# Designing a nanobody against an actinomycete thioesterase

The target is a thioesterase from Actinomycetes, an enzyme of the kind that hydrolyses thioester bonds. The site spans a face of beta strands and two neighbouring loops. Nothing here was measured: a model predicts every structure and every effect on binding.

Target sequence: MIRVTPPCWSAEVRYAEADQQGVVFNAHYLLYCDEAMGAFCAQHHILEFAQLVRLKTSTLTWHAPARWGDTIDVFVSVAGLGRTSVSIQFELRVGERSCCTVDTVYVYADDAGAPQPIPDTIRQVLLPENDTR

Starting nanobody: QVQLVESGGGLAKPGGSLRLSCVATGTFDSILDMGWYRQAPGKDRELVAEISDGGITNYADSVKGRFTISRDDAKNAVYLQMSDLKSEDTAVYYCNIDVIFREGNTLGVDDYWGQGTRVTVSS

Numbering is sequential along each chain, with no antibody scheme. Substitutions are always in the binder, and each variant is built on and compared with the baseline, the best design so far.

## The strand face and its charged neighbours

Does S52Y/D53R/V109I raise, lower or preserve binding? It is predicted to lower it, and no reliable complex emerges. In the baseline, binder Ser52 touches target Pro115, and binder Val109 nestles against the strands around target Ser85. Binder Asp53 forms a salt bridge with target Lys56, so arginine may bring repulsion, though the added bulk at the other two positions could also matter.

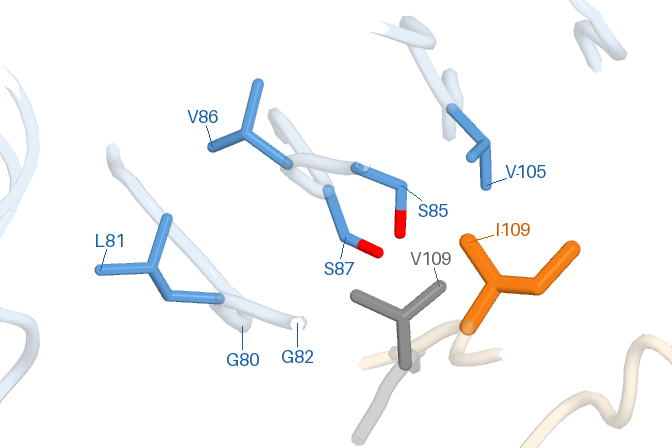
V109I near target Gly80, Ser85, Ser87 and Val105, with the old side chain gray, the new one orange and target residues blue. Dashes in these pictures mark polar contacts in a single prediction; a bond that most other predictions lack is treated as absent in the text.

Does V109M/D110M gain or lose affinity? It loses predicted affinity, with no dependable placement on the target. Binder Asp110 only grazes target Leu81 and Gly82, whereas its neighbour Val109 is closely packed. A long, flexible methionine may fit that spot less well than compact valine.

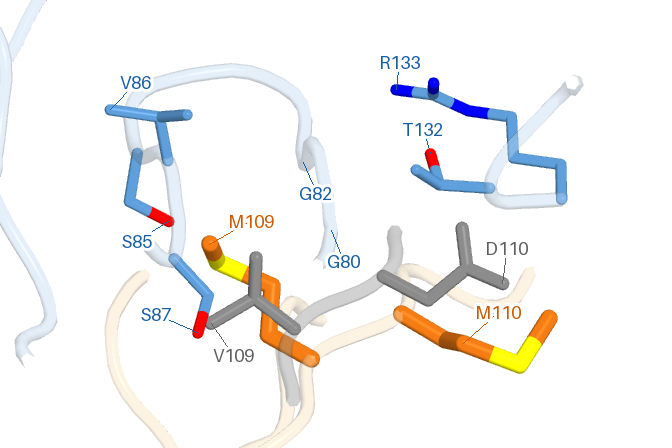
V109M/D110M near target Gly80, Gly82, Ser85 and Ser87.

Could D53R/N105D/D111Y weaken the interaction? Yes, the model expects it to, and cannot settle on a pose. The substitutions remove the acid facing target Lys56, charge the binder asparagine that hydrogen-bonds to target Thr61, and enlarge the aspartate that bonds to the backbone of target Arg83. Any of these could contribute.

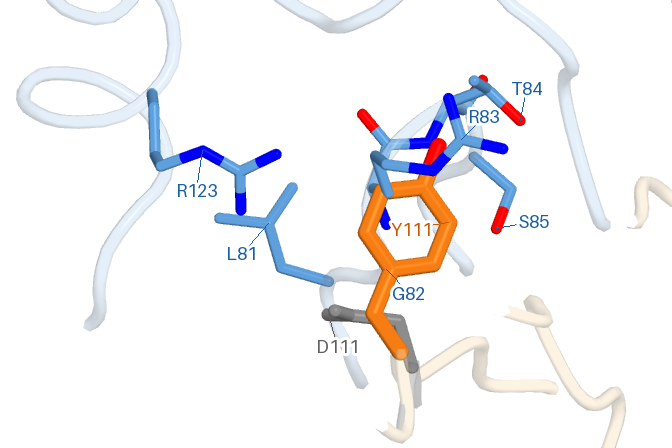
D111Y laid onto the baseline pose, near target Gly82, Arg83 and Arg123.

Does L32E/I100N outperform the baseline? No, it is predicted to underperform, and its position is uncertain. Binder Leu32, in CDR1, leans on target Lys56, and binder Ile100, in CDR3, covers target Val105. Making both polar probably gives up useful hydrophobic packing, even with a lysine near the new glutamate.

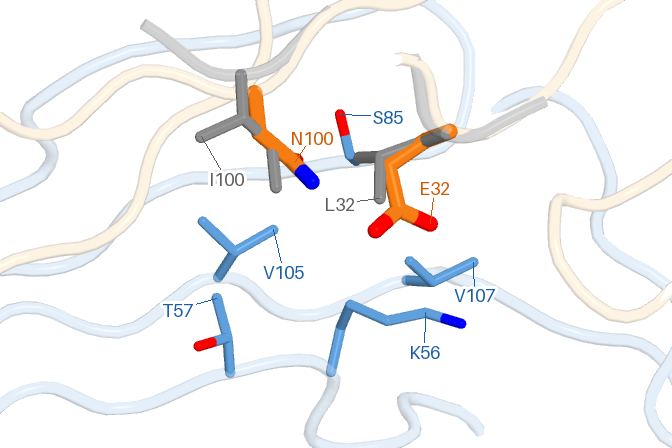
L32E/I100N laid onto the baseline pose, near target Lys56, Val105 and Val107.

If you tried L107M/D111N, what would you anticipate? The prediction is an improvement, and this variant becomes the baseline. Binder Met107 keeps leucine's contacts with target Asp103 and Val105 and adds Thr57 and Thr104, suggesting that an unbranched chain spreads better across these strands. Binder Asn111 keeps only target Gly82, and binder Asp98 loses a hydrogen bond to target Thr84. Methionine is the more plausible source of the gain, but it is not tested alone.

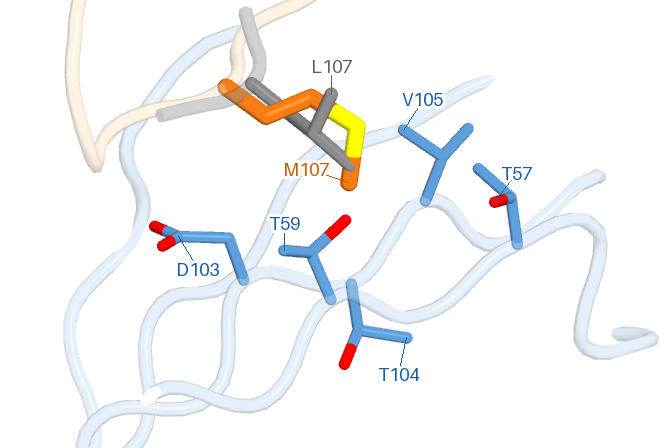
L107M near target Thr57, Asp103, Thr104 and Val105.

## The proline-rich loop and the strand edge

Does L32Y/E50L/D110N raise, lower or preserve binding? It raises predicted binding greatly and becomes the baseline. Binder position 50, in CDR2, trades a salt bridge with target Arg83 for packing against target Pro115, Gln116 and Pro117. Proline rings offer nonpolar surface, which plausibly suits leucine. Nearby, binder Leu47 gains contact with Pro117, and binder Asn58 bonds to the Pro115 backbone.

Binder Tyr32 adds target Val107 to its Lys56 contact, while binder Asn110 touches nothing consistently. The gain comes even though binder Asp33 and Tyr37 also lose their polar links to Arg83.

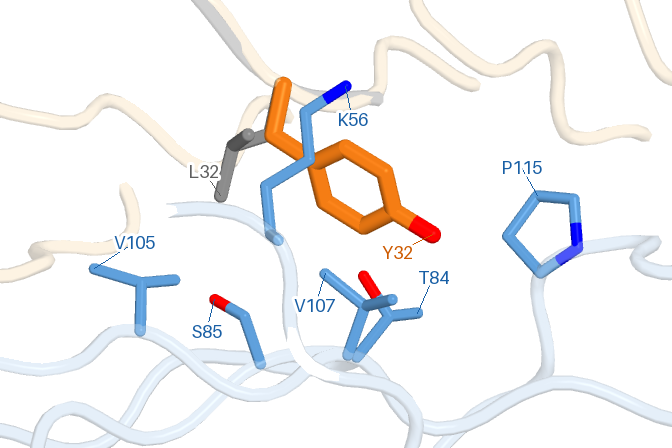
L32Y near target Lys56, Val105 and Val107.

Does L50E/T106V/N111D gain or lose affinity? It loses a great deal of predicted affinity and has no trustworthy pose. Binder Thr106 merely brushes target Asp103, and binder Asn111 touches only target Gly82. The likeliest cost is replacing binder Leu50, which covers the target's prolines, with a charged group.

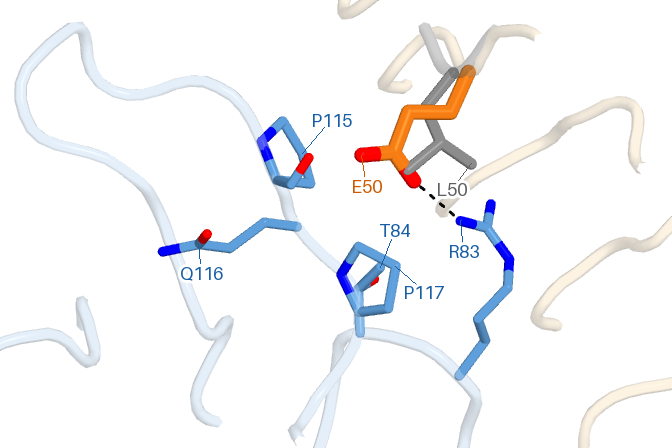
L50E near target Arg83, Pro115, Gln116 and Pro117.

Could S52D/V109H weaken the interaction? Yes, it is predicted to. Binder Asp52 touches target Pro115 just as serine does. Binder His109 makes new hydrogen bonds to target Ser85 and Ser87 but loses valine's packing on target Leu81 and Val105, and binder Met107 slips off target Thr57. The added bonds apparently do not repay the poorer fit.

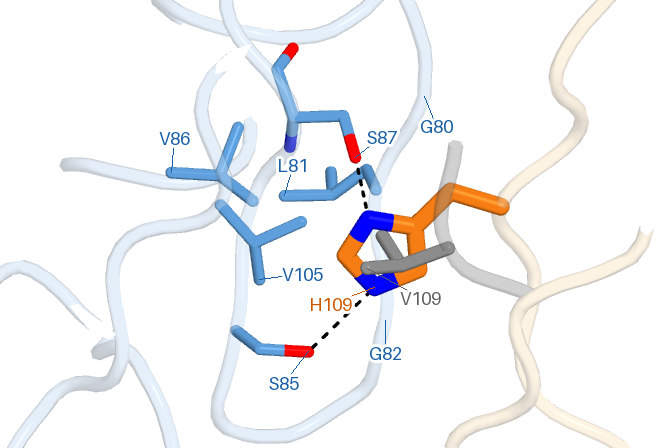
V109H near target Leu81, Ser85, Ser87 and Val105.

Does Y32L/N111D outperform the baseline? Yes, by a wide predicted margin, so both of these returns to starting residues are carried forward. Binder Leu32 keeps target Lys56 and lets go of target Val107. Binder Asp111 now forms a salt bridge with target Arg83, which neutral asparagine cannot do. Binder Met107 also regains target Thr104, and binder Val109 makes a backbone hydrogen bond with target Leu81.

The salt bridge is an attractive explanation, although both substitutions arrive together. Evidently, a residue that enters with a successful variant need not be the best choice for its position.

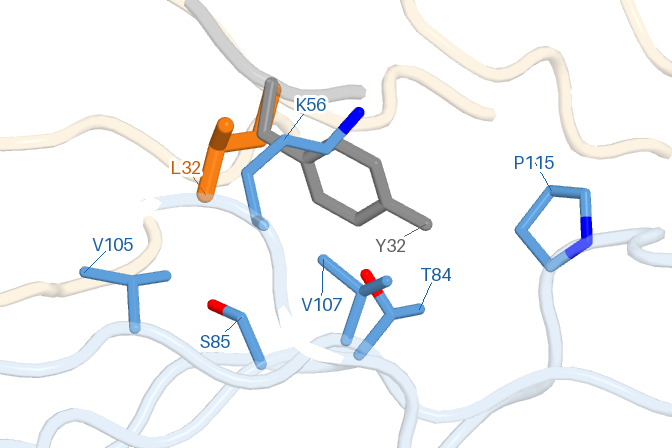
Y32L near target Lys56, Val105 and Val107.

## Around target Arg83 and Pro115

If you tried I100M/D111Y, what would you anticipate? The model points to a decline. Binder Met100 keeps target Val105 and reaches Thr57 as well. Binder Tyr111 still lies against target Gly82 and Arg83, but the salt bridge disappears, as does the backbone bond from binder Val109 to target Leu81. These losses may outweigh methionine's extra reach.

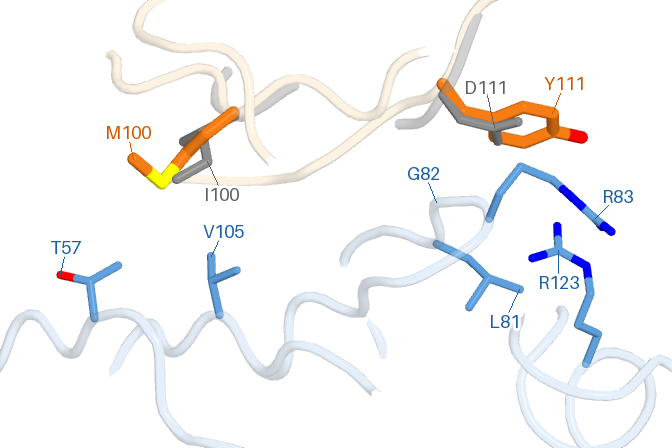
D111Y/I100M near target Thr57, Gly82, Arg83 and Val105.

Does L50E/N58K/V109L raise, lower or preserve binding? It lowers predicted binding sharply. Binder Glu50 holds only target Pro115, where leucine also covers Thr84, Gln116 and Pro117. Binder Lys58 abandons asparagine's bond to the Pro115 backbone and forms a salt bridge with target Asp110. Binder Leu109 loses target Leu81, Ser87 and Val105, and the bridge between binder Asp111 and target Arg83 breaks. One new charge pair seems unable to offset so much disruption.

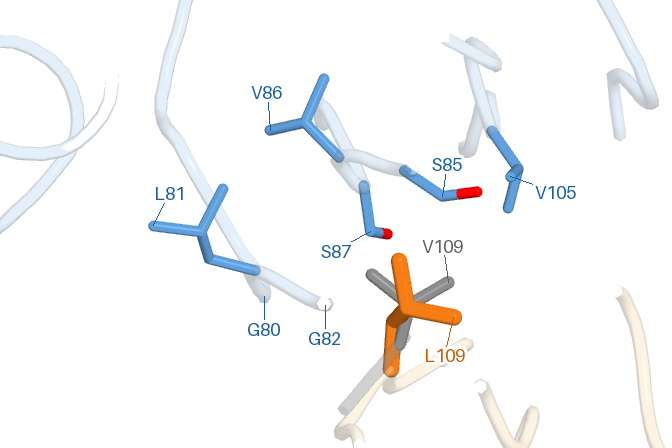
V109L near target Gly80, Gly82, Ser85 and Val86.

Does N58S/N96Y/D98W gain or lose affinity? Predicted affinity falls steeply, and the model cannot place the binder convincingly. In the baseline, binder Asp98 hydrogen-bonds to the target backbone from Arg83 to Ser85 and to the Thr84 and Ser85 side chains. Tryptophan could hardly reproduce that network. Tyrosine may also crowd target Arg83 where binder Asn96 rests, and serine may be too short for binder Asn58's bond to target Pro115.

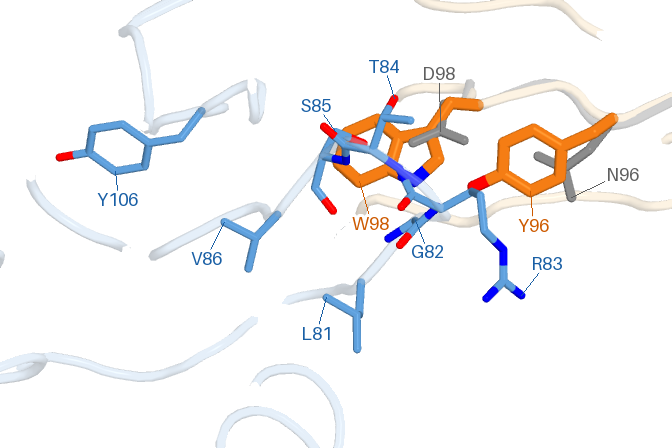
D98W/N96Y laid onto the baseline pose, near target Gly82, Arg83, Thr84 and Ser85.

Could I56E/D111W weaken the interaction? Yes, weaker binding is expected. Binder Glu56 retains target Gly113 but loses isoleucine's contact with Ala114. Binder Trp111 extends to target Arg123, yet gives up the Arg83 salt bridge, and binder Val109 again loses its backbone bond to target Leu81. As with tyrosine, a ring seems a poor substitute for the charge.

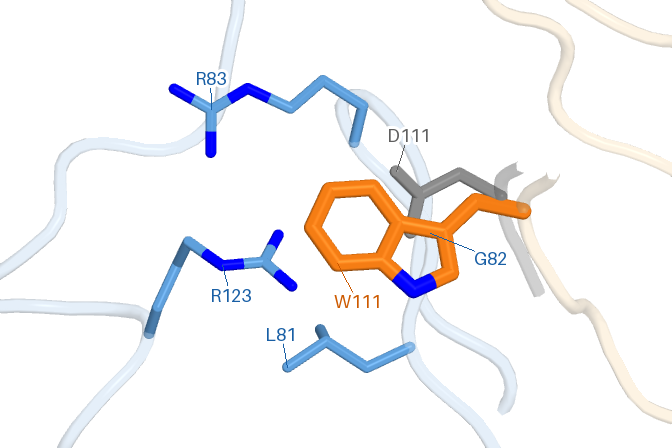
D111W near target Gly82, Arg83 and Arg123.

Does L50Q/D53N/V109T outperform the baseline? No, it falls far behind in the prediction, without a credible pose. The shapes change only modestly, but two hydrophobic binder residues, Leu50 and Val109, turn polar, and binder position 53 loses the charge that pairs with target Lys56. Similar size is apparently not enough.

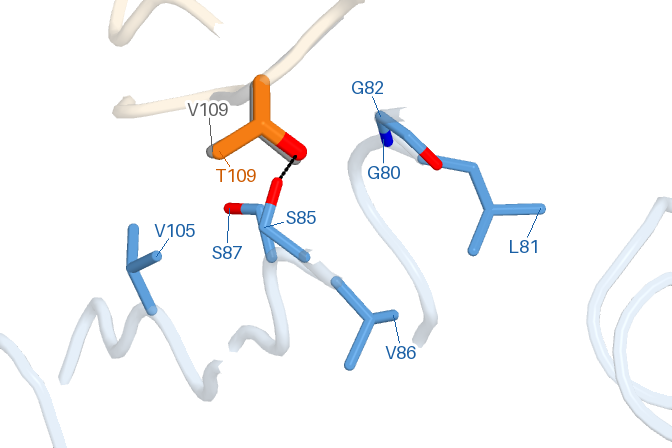
V109T near target Leu81, Ser85, Val86 and Val105.

If you tried L32Y/L50Y, what would you anticipate? A large decline is predicted. Binder Tyr32 keeps target Lys56 and reaches target Val105, which binder Ile100 no longer touches. Binder Tyr50 keeps target Thr84 and Pro115 but meets Arg83 instead of Gln116 and Pro117. The rings may disturb the existing packing, though their separate effects are unknown.

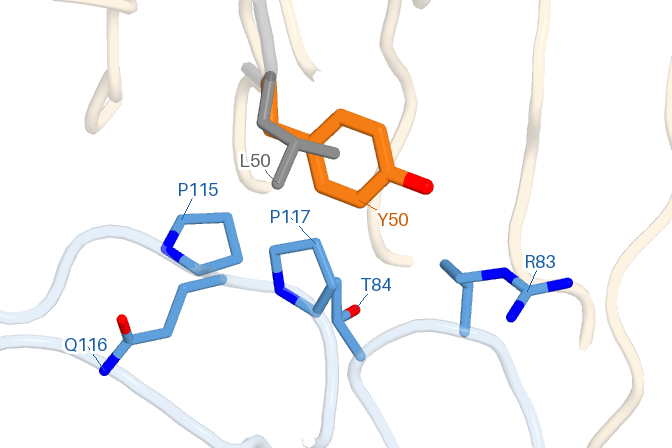
L50Y near target Arg83, Thr84, Pro115 and Pro117.

## What the target wants

The best design overall is the baseline produced by Y32L/N111D. It differs from the start by E50L/L107M/D110N, has a confidently modelled interface and is predicted to bind far better.

Final nanobody: QVQLVESGGGLAKPGGSLRLSCVATGTFDSILDMGWYRQAPGKDRELVALISDGGITNYADSVKGRFTISRDDAKNAVYLQMSDLKSEDTAVYYCNIDVIFREGNTMGVNDYWGQGTRVTVSS

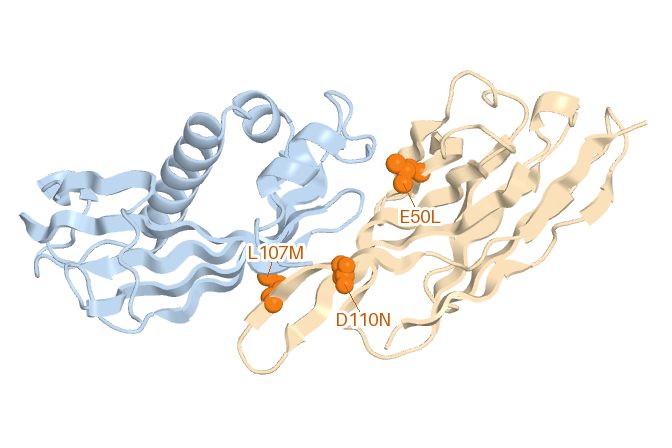
The final complex, with the target pale blue, the binder pale orange and side chains that differ from the start as orange spheres.

The predictions favor nonpolar, non-aromatic side chains on the target's strands and prolines. Binder Leu50 covers target Pro115 to Pro117, binder Val109 fits around target Ser85 to Ser87, and binder Met107 and Ile100 share target Val105. Binder Leu32 rests against target Lys56.

They also favor well-placed polar groups: binder Asp53 facing target Lys56, binder Asp111 facing target Arg83, binder Asp98 bonding along target Arg83 to Ser85, and binder Asn58 reaching the target Pro115 backbone. Binder Asn110 has no evident contact role.

Since every variant combines substitutions, these preferences are inferences. On that basis, the predictions favor avoiding polar or aromatic replacements for binder Leu50, larger or more polar replacements for Val109, loss of the acid at binder position 53, and bulky rings in place of binder Asp98 or Asp111.